Design review of a nanobody against a Rhabditida protein-disulfide reductase

The target was a protein-disulfide reductase from Rhabditida, possibly a single domain of it. The site combined a loop near its N-terminus with a helical stretch further along the chain.

Target sequence: MSELLAGVKLMDQDLEPVDPEVLKGKVVGLYFSAGWCPPCRQFTPKLKRFYEEIKKTHPEFEVIFVSRDKESQDLNEYFAEHMGSWLAIPFGEPKIQELLAQYEVKTIPSMRIIKPNGDVVVQDARTEIQEKGSDPEALWEEWLAFYE

Starting nanobody: QVQLQESGGGLVQAGGSLRLSCAASGRTFDFRGMGWFRQAPGKEREFVAAIRFEYDYTKYVDSVKGRFTISRDNSKNTVYLEMNSLKPEDTAVYYCGAGRRMRVRYISEDQIDYWGQGTQVTVSS

The target's loop offered acidic D14 and E16 on either side of hydrophobic L15, with M11, P17 and the more distant P90 alongside. Its helical stretch offered Q73, N76, E77, A80 and E81. Mutated positions below are the binder's, numbered sequentially along the chain rather than by an antibody scheme. All structures and outcomes were computed from models of the interface, and none was measured.

The first step changed G to A at position 99 and R to G at position 105, both in CDR3. G99 had no steady contact, while R105 hydrogen-bonded to the target's Q13 and lay against A80. The pair tended to leave predicted binding alone and was not kept. G105 only grazed the target's E81, but the binder's K59 gained a salt bridge to E81 and its V104 reached A80, perhaps offsetting the loss.

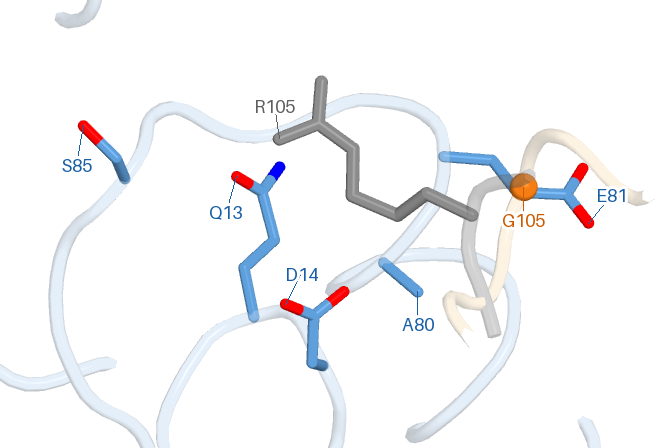
R to G at position 105 near the target's Q13, A80 and E81, with the old side chain gray, the new one orange and target residues blue. In every panel, a dashed line is a polar contact in that particular model; the discussion ignores those that don't recur across predictions.

Step 2 changed R to Y at position 32, Y to R at position 57 and R to L at position 103. R32, in CDR1, and R103 formed salt bridges with the target's E16 and D14 respectively. Y57, in CDR2, lay against L15, N76 and E77 and hydrogen-bonded to E81. The combination was unfavorable for predicted binding. The model could not place it reliably, plausibly because charge pairing and aromatic packing were removed together.

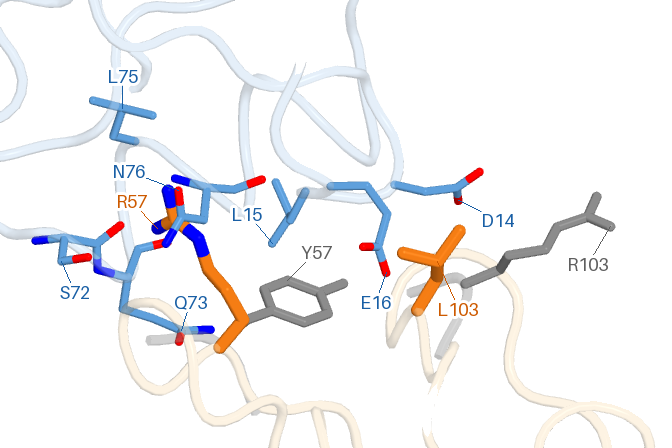
Y to R at position 57 and R to L at position 103, laid onto the earlier pose near the target's D14, L15 and N76.

Step 3 changed Y to L at position 55 and R to M at position 105. Y55, in CDR2, rested on the target's M11, L15 and P90, and R105 on Q13 and A80. The expected effect on affinity was detrimental, and the binding geometry was uncertain. Since losing R105 had been tolerated earlier, suspicion fell on leucine being a poor substitute for the broad ring.

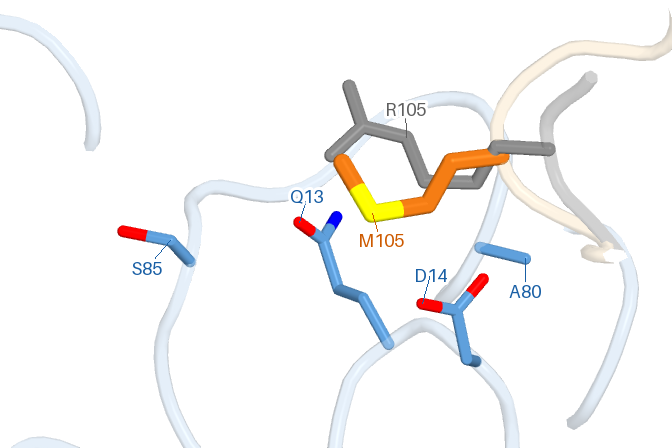
R to M at position 105 near the target's Q13, D14 and A80.

Step 4 changed Y to K at position 55 and R to H at position 103, replacing the ring on the target's hydrophobic patch and the partner of its D14. Relative to the working design, predicted affinity was greatly lowered. No dependable pose emerged. Lysine would bring charge to a nonpolar surface, and mostly neutral histidine would pair poorly with aspartate.

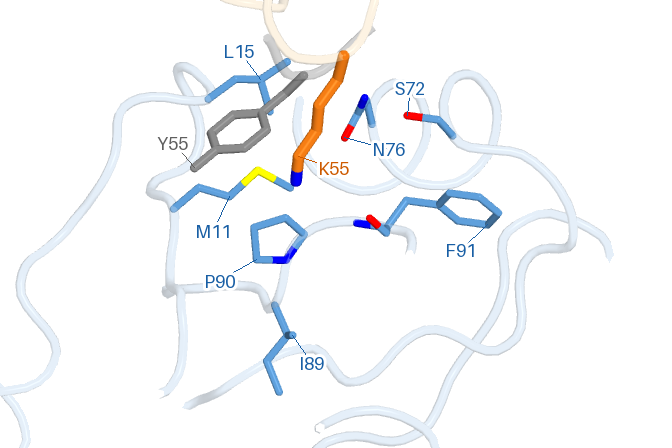
Y to K at position 55, laid onto the earlier pose near the target's M11, L15 and P90.

Step 5 changed D to Y at position 56, R to N at position 103 and R to S at position 105. D56 hydrogen-bonded through its backbone to the target's N76, and the arginines engaged D14 and Q13. The set tended to leave modelled binding unchanged and was set aside. Y56 kept the backbone bond and added packing on the target's Q73, while N103 only brushed D14 and S105 hydrogen-bonded to it. These gains may have balanced the lost salt bridge.

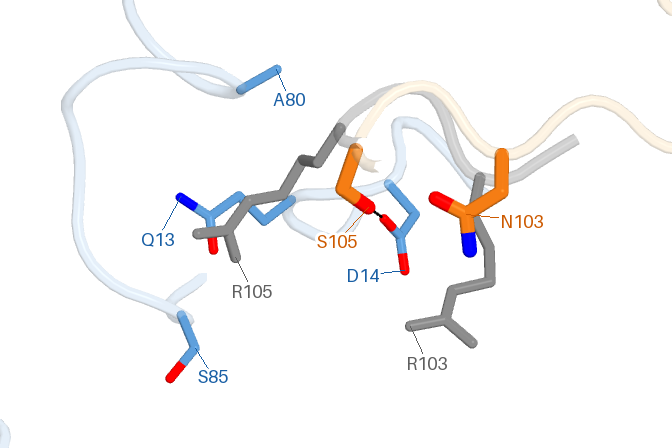
R to S at position 105 and R to N at position 103 near the target's Q13 and D14.

Step 6 changed Y to G at position 55, which covered the target's M11, L15 and P90, and D to Y at position 56, which bonded to N76. This was unfavorable for predicted binding, and the pose was unresolved. Glycine probably left the hydrophobic patch bare and loosened CDR2.

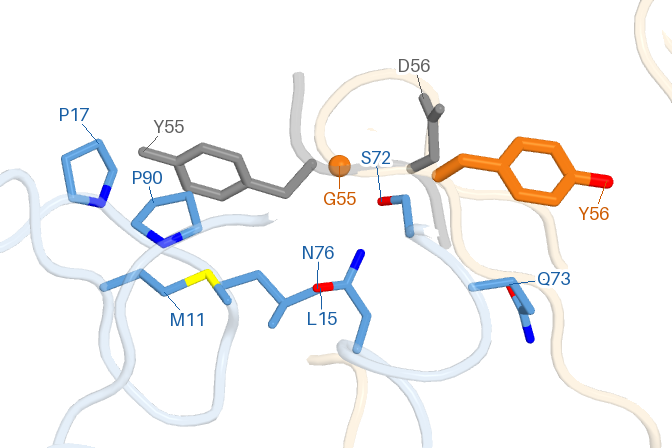
Y to G at position 55 and D to Y at position 56 near the target's M11, L15, Q73 and N76.

Step 7 changed Y to K at position 55 and Y to F at position 57, the tyrosines that both touched the target's L15. The computed effect on affinity was detrimental. Without a trustworthy pose the cause stayed open, though lysine would suit the patch poorly and phenylalanine lacks the hydroxyl for the target's E81.

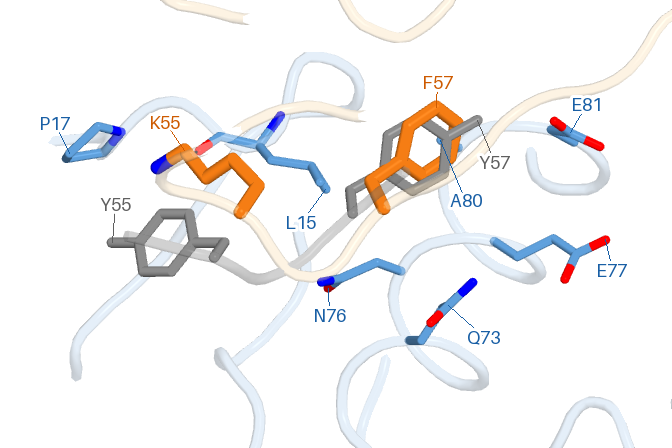
Y to F at position 57 and Y to K at position 55 near the target's L15, N76 and E81.

Step 8 changed E to L at position 54, in CDR2, and R to S at position 103. E54 had no steady contact, and R103 was paired with the target's D14. Predicted affinity was greatly raised, and this became the working design. L54 packed on the target's P17, and S103 hydrogen-bonded to D14. The binder's Y57 reached Q73 and its K59 bridged to E81, while its D56 lost the bond to N76. Replacing an acid with a nonpolar residue near this acidic site may have helped, but neither mutation was tested alone.

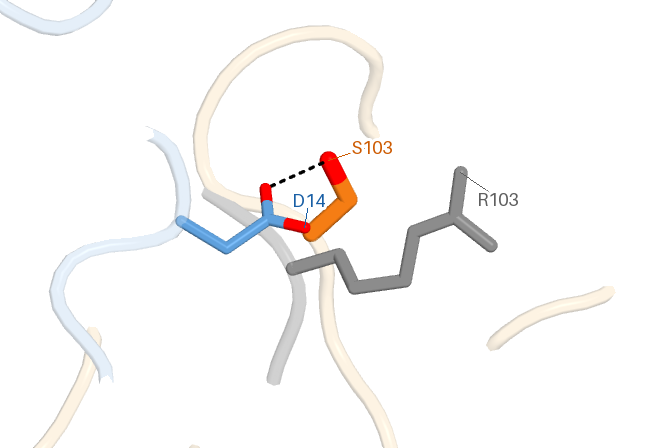
R to S at position 103 beside the target's D14.

Step 9 changed L to A at position 54, V to R at position 104 and R to K at position 105. L54 touched the target's P17, V104 lay on D14 and L15, and R105 was the residue that had originally met Q13. The set tended to worsen predicted binding severely and yielded no reliable placement. Alanine may have been too short, or arginine too bulky and polar beside L15.

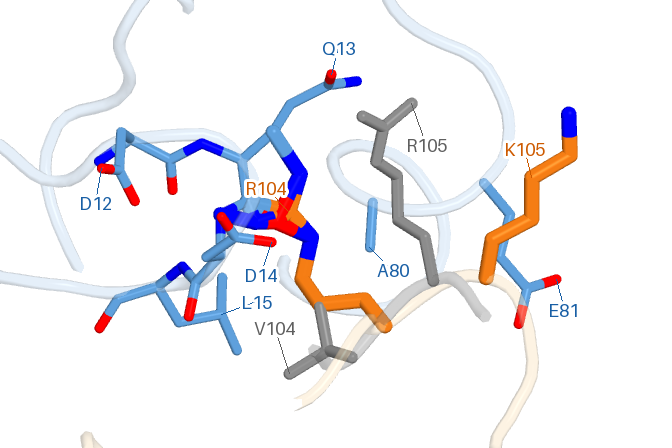
V to R at position 104 and R to K at position 105 near the target's Q13, D14 and L15.

Step 10 changed F to S at position 29, in CDR1, and D to Y at position 56. F29 had no steady contact, and D56 now only skimmed the target's Q73. The pair was unfavorable for modelled binding. Y56 and Y55 made backbone bonds to the target's N76 and Y55 reached P17, but the binder's R52 lost a bond to the D14 backbone. F29 may have been supporting the binder's own loop structure.

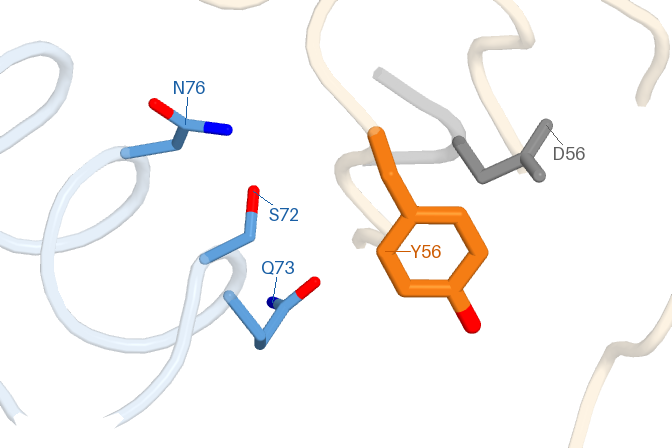
D to Y at position 56 near the target's S72, Q73 and N76.

Step 11 changed D to Y at position 56, S to R at position 103 and V to P at position 104. D56 was in slight contact with the target's Q73, S103 bonded to D14, and V104 lay on D14 and L15. The expected effect on affinity was beneficial, and all three were carried forward. Y56 packed on Q73 and regained the backbone bond to N76, R103 restored the salt bridge, and P104 extended its packing to A80. The binder's Y55 took over the target's P17 from L54. Proline may also have stiffened CDR3, although the credit could not be divided.

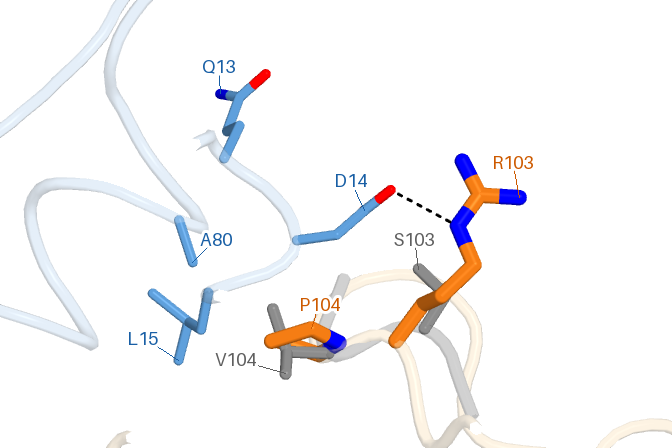
V to P at position 104 and S to R at position 103 near the target's D14, L15 and A80.

Step 12 changed L to V at position 54 and Y to M at position 55. L54 now just brushed the target's L15, while Y55 spanned M11, L15, P17 and P90. Against the working design, predicted affinity was sharply lowered. V54 made no steady contact, M55 kept the rest of the patch but missed P17, and the binder's R32 lost its packing on E16. Hydrophobicity without the ring's breadth seemed insufficient.

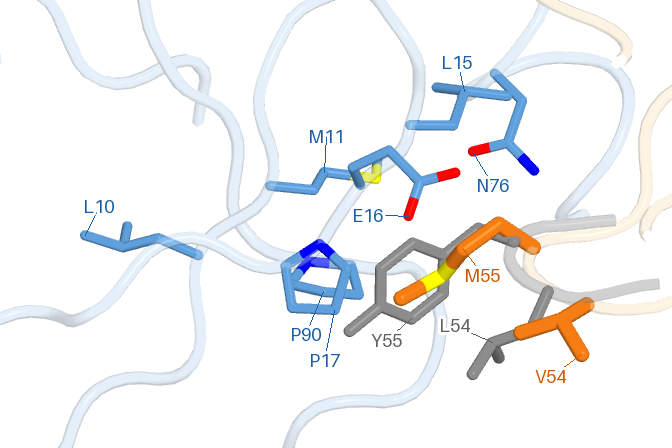
Y to M at position 55 and L to V at position 54 near the target's M11, L15, P17 and P90.

Step 13 changed R to E at position 32, the partner of the target's E16, and Y to F at position 57, which lay along the helix and bonded to E81. The pair tended to worsen computed binding greatly. E32 put negative charge beside E16, and F57 kept most of its packing but lost E81. The binder's R101 formed a new salt bridge to E16, apparently too little to offset the repulsion and the missing hydroxyl.

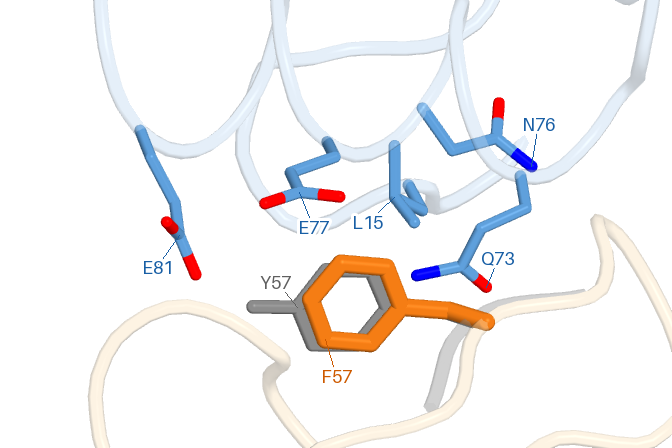
Y to F at position 57 near the target's L15, N76, E77 and E81.

Step 14 changed T to V at position 58, in CDR2, and G to A at position 99. T58 hydrogen-bonded to the target's Q73 through both backbone and side chain, and G99 had no steady contact. The pair was favorable for predicted binding and entered the working design. V58 kept only the backbone bond, A99 remained off the interface, and the binder's R105 let go of the target's Q13 and the A80 backbone. The contacts did not explain the gain, though steadier loops might.

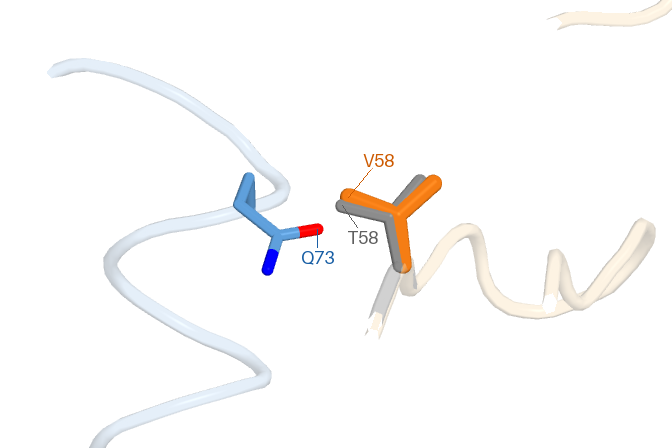
T to V at position 58 beside the target's Q73.

Step 15 changed D to E at position 30, M to F at position 102 and E to P at position 109. Of these, only M102 touched the target, lightly at D14. The modelled effect on affinity was detrimental. F102 was just as peripheral and the others still made no steady contact, so the interface offered no explanation.

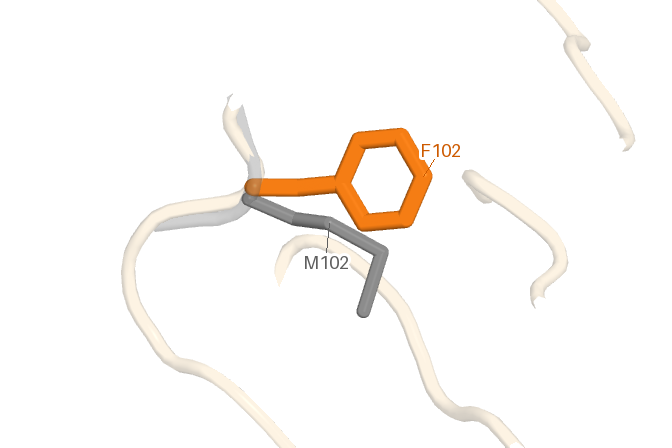
M to F at position 102, with no target residue close enough to be drawn.

Step 16 changed F to S at position 29, away from the interface, and M to F at position 102, at the edge of the target's D14. Relative to the working design, expected affinity was lowered. Neither residue gained a contact, while the binder's R105 picked up the target's A80 and its K59 lost the salt bridge to E81. That suggested an indirect shift in the fit.

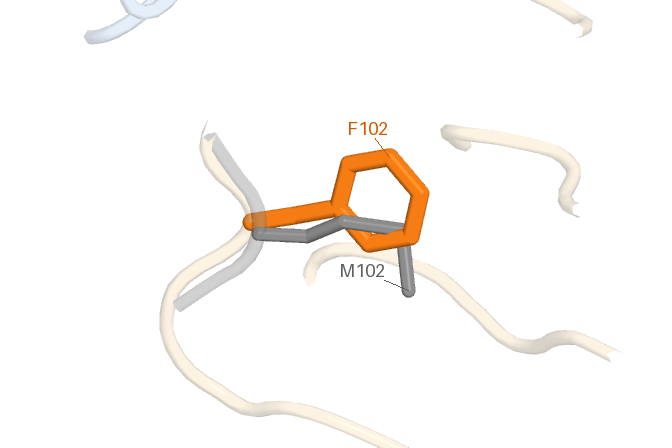
M to F at position 102, shown without target residues because none lies close enough.

Step 17 changed Y to E at position 57 and P to Y at position 104. Y57 stretched from the target's L15 across Q73, N76 and E77 to E81, and P104 sat against D14, L15 and A80. The pair tended to worsen predicted binding markedly, leaving the pose in doubt. Glutamate would face the target's own acids, and tyrosine might crowd the space proline had filled.

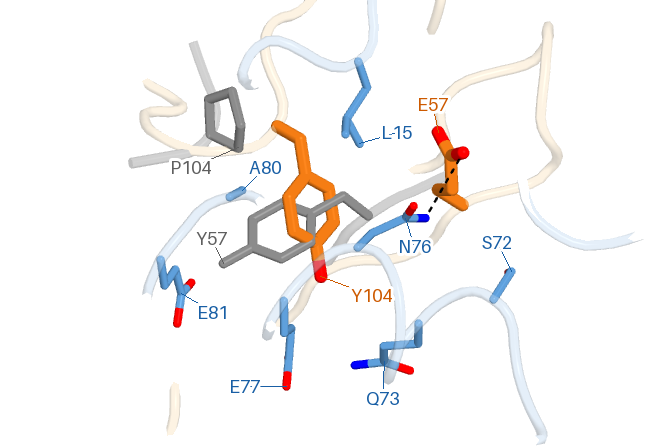
P to Y at position 104 and Y to E at position 57 near the target's L15, E77, A80 and E81.

Step 18 changed Y to E at position 56, Y to K at position 57 and R to Q at position 105. The tyrosines covered the target's helix around Q73 and N76, while R105 lay on E81, near the like-charged K48. The set was strongly unfavorable for predicted binding, and no convincing pose was found. Lysine's complementary charge probably could not replace the lost aromatic packing.

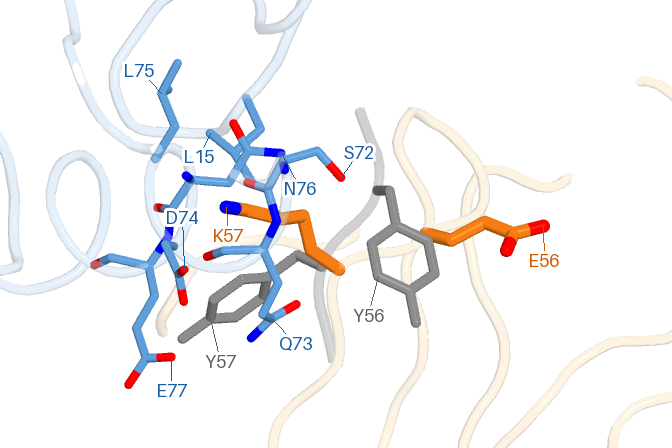
Y to E at position 56 and Y to K at position 57, laid onto the earlier pose near the target's L15, Q73, N76 and E77.

The best design was the one from step 14, which differed from the start by L54, Y56, V58, A99 and P104. It was predicted to bind far better than the starting nanobody, with a confidently modelled interface.

Final nanobody: QVQLQESGGGLVQAGGSLRLSCAASGRTFDFRGMGWFRQAPGKEREFVAAIRFLYYYVKYVDSVKGRFTISRDNSKNTVYLEMNSLKPEDTAVYYCGAARRMRPRYISEDQIDYWGQGTQVTVSS

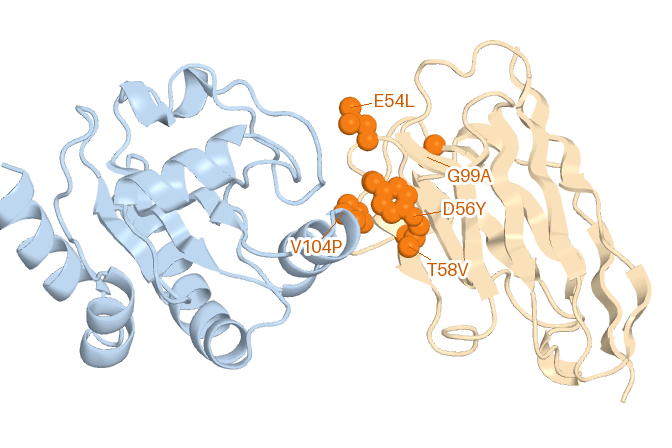
The whole final complex, with the target pale blue, the binder pale orange and side chains that differ from the start as orange spheres.

The predictions favored aromatic cover around the target's L15 and positive charge facing its acids, though every mutation was judged alongside others. Binder Y55 covered the target's M11, L15, P17 and P90, and binder Y57 spanned L15 and the helix while bonding to E81. Every variant that replaced either tyrosine fared worse. The binder's R32 and R52 paired with the target's E16, K59 with E81, and R103 with D14, although R52 and K59 were never varied.

There was more latitude at binder position 103, where small polar residues were tolerated, and at 105, which could be glycine or serine in some combinations. The models favored leucine at 54 and a compact nonpolar residue at 104. Positions 56 and 58 bonded to the target's helix through their backbones, and tyrosine at 56 added packing on Q73 without ensuring a gain. The predictions argued against acids facing the target's E16, E77 or E81, against large side chains at binder position 104, and more tentatively against serine at 29 or phenylalanine at 102.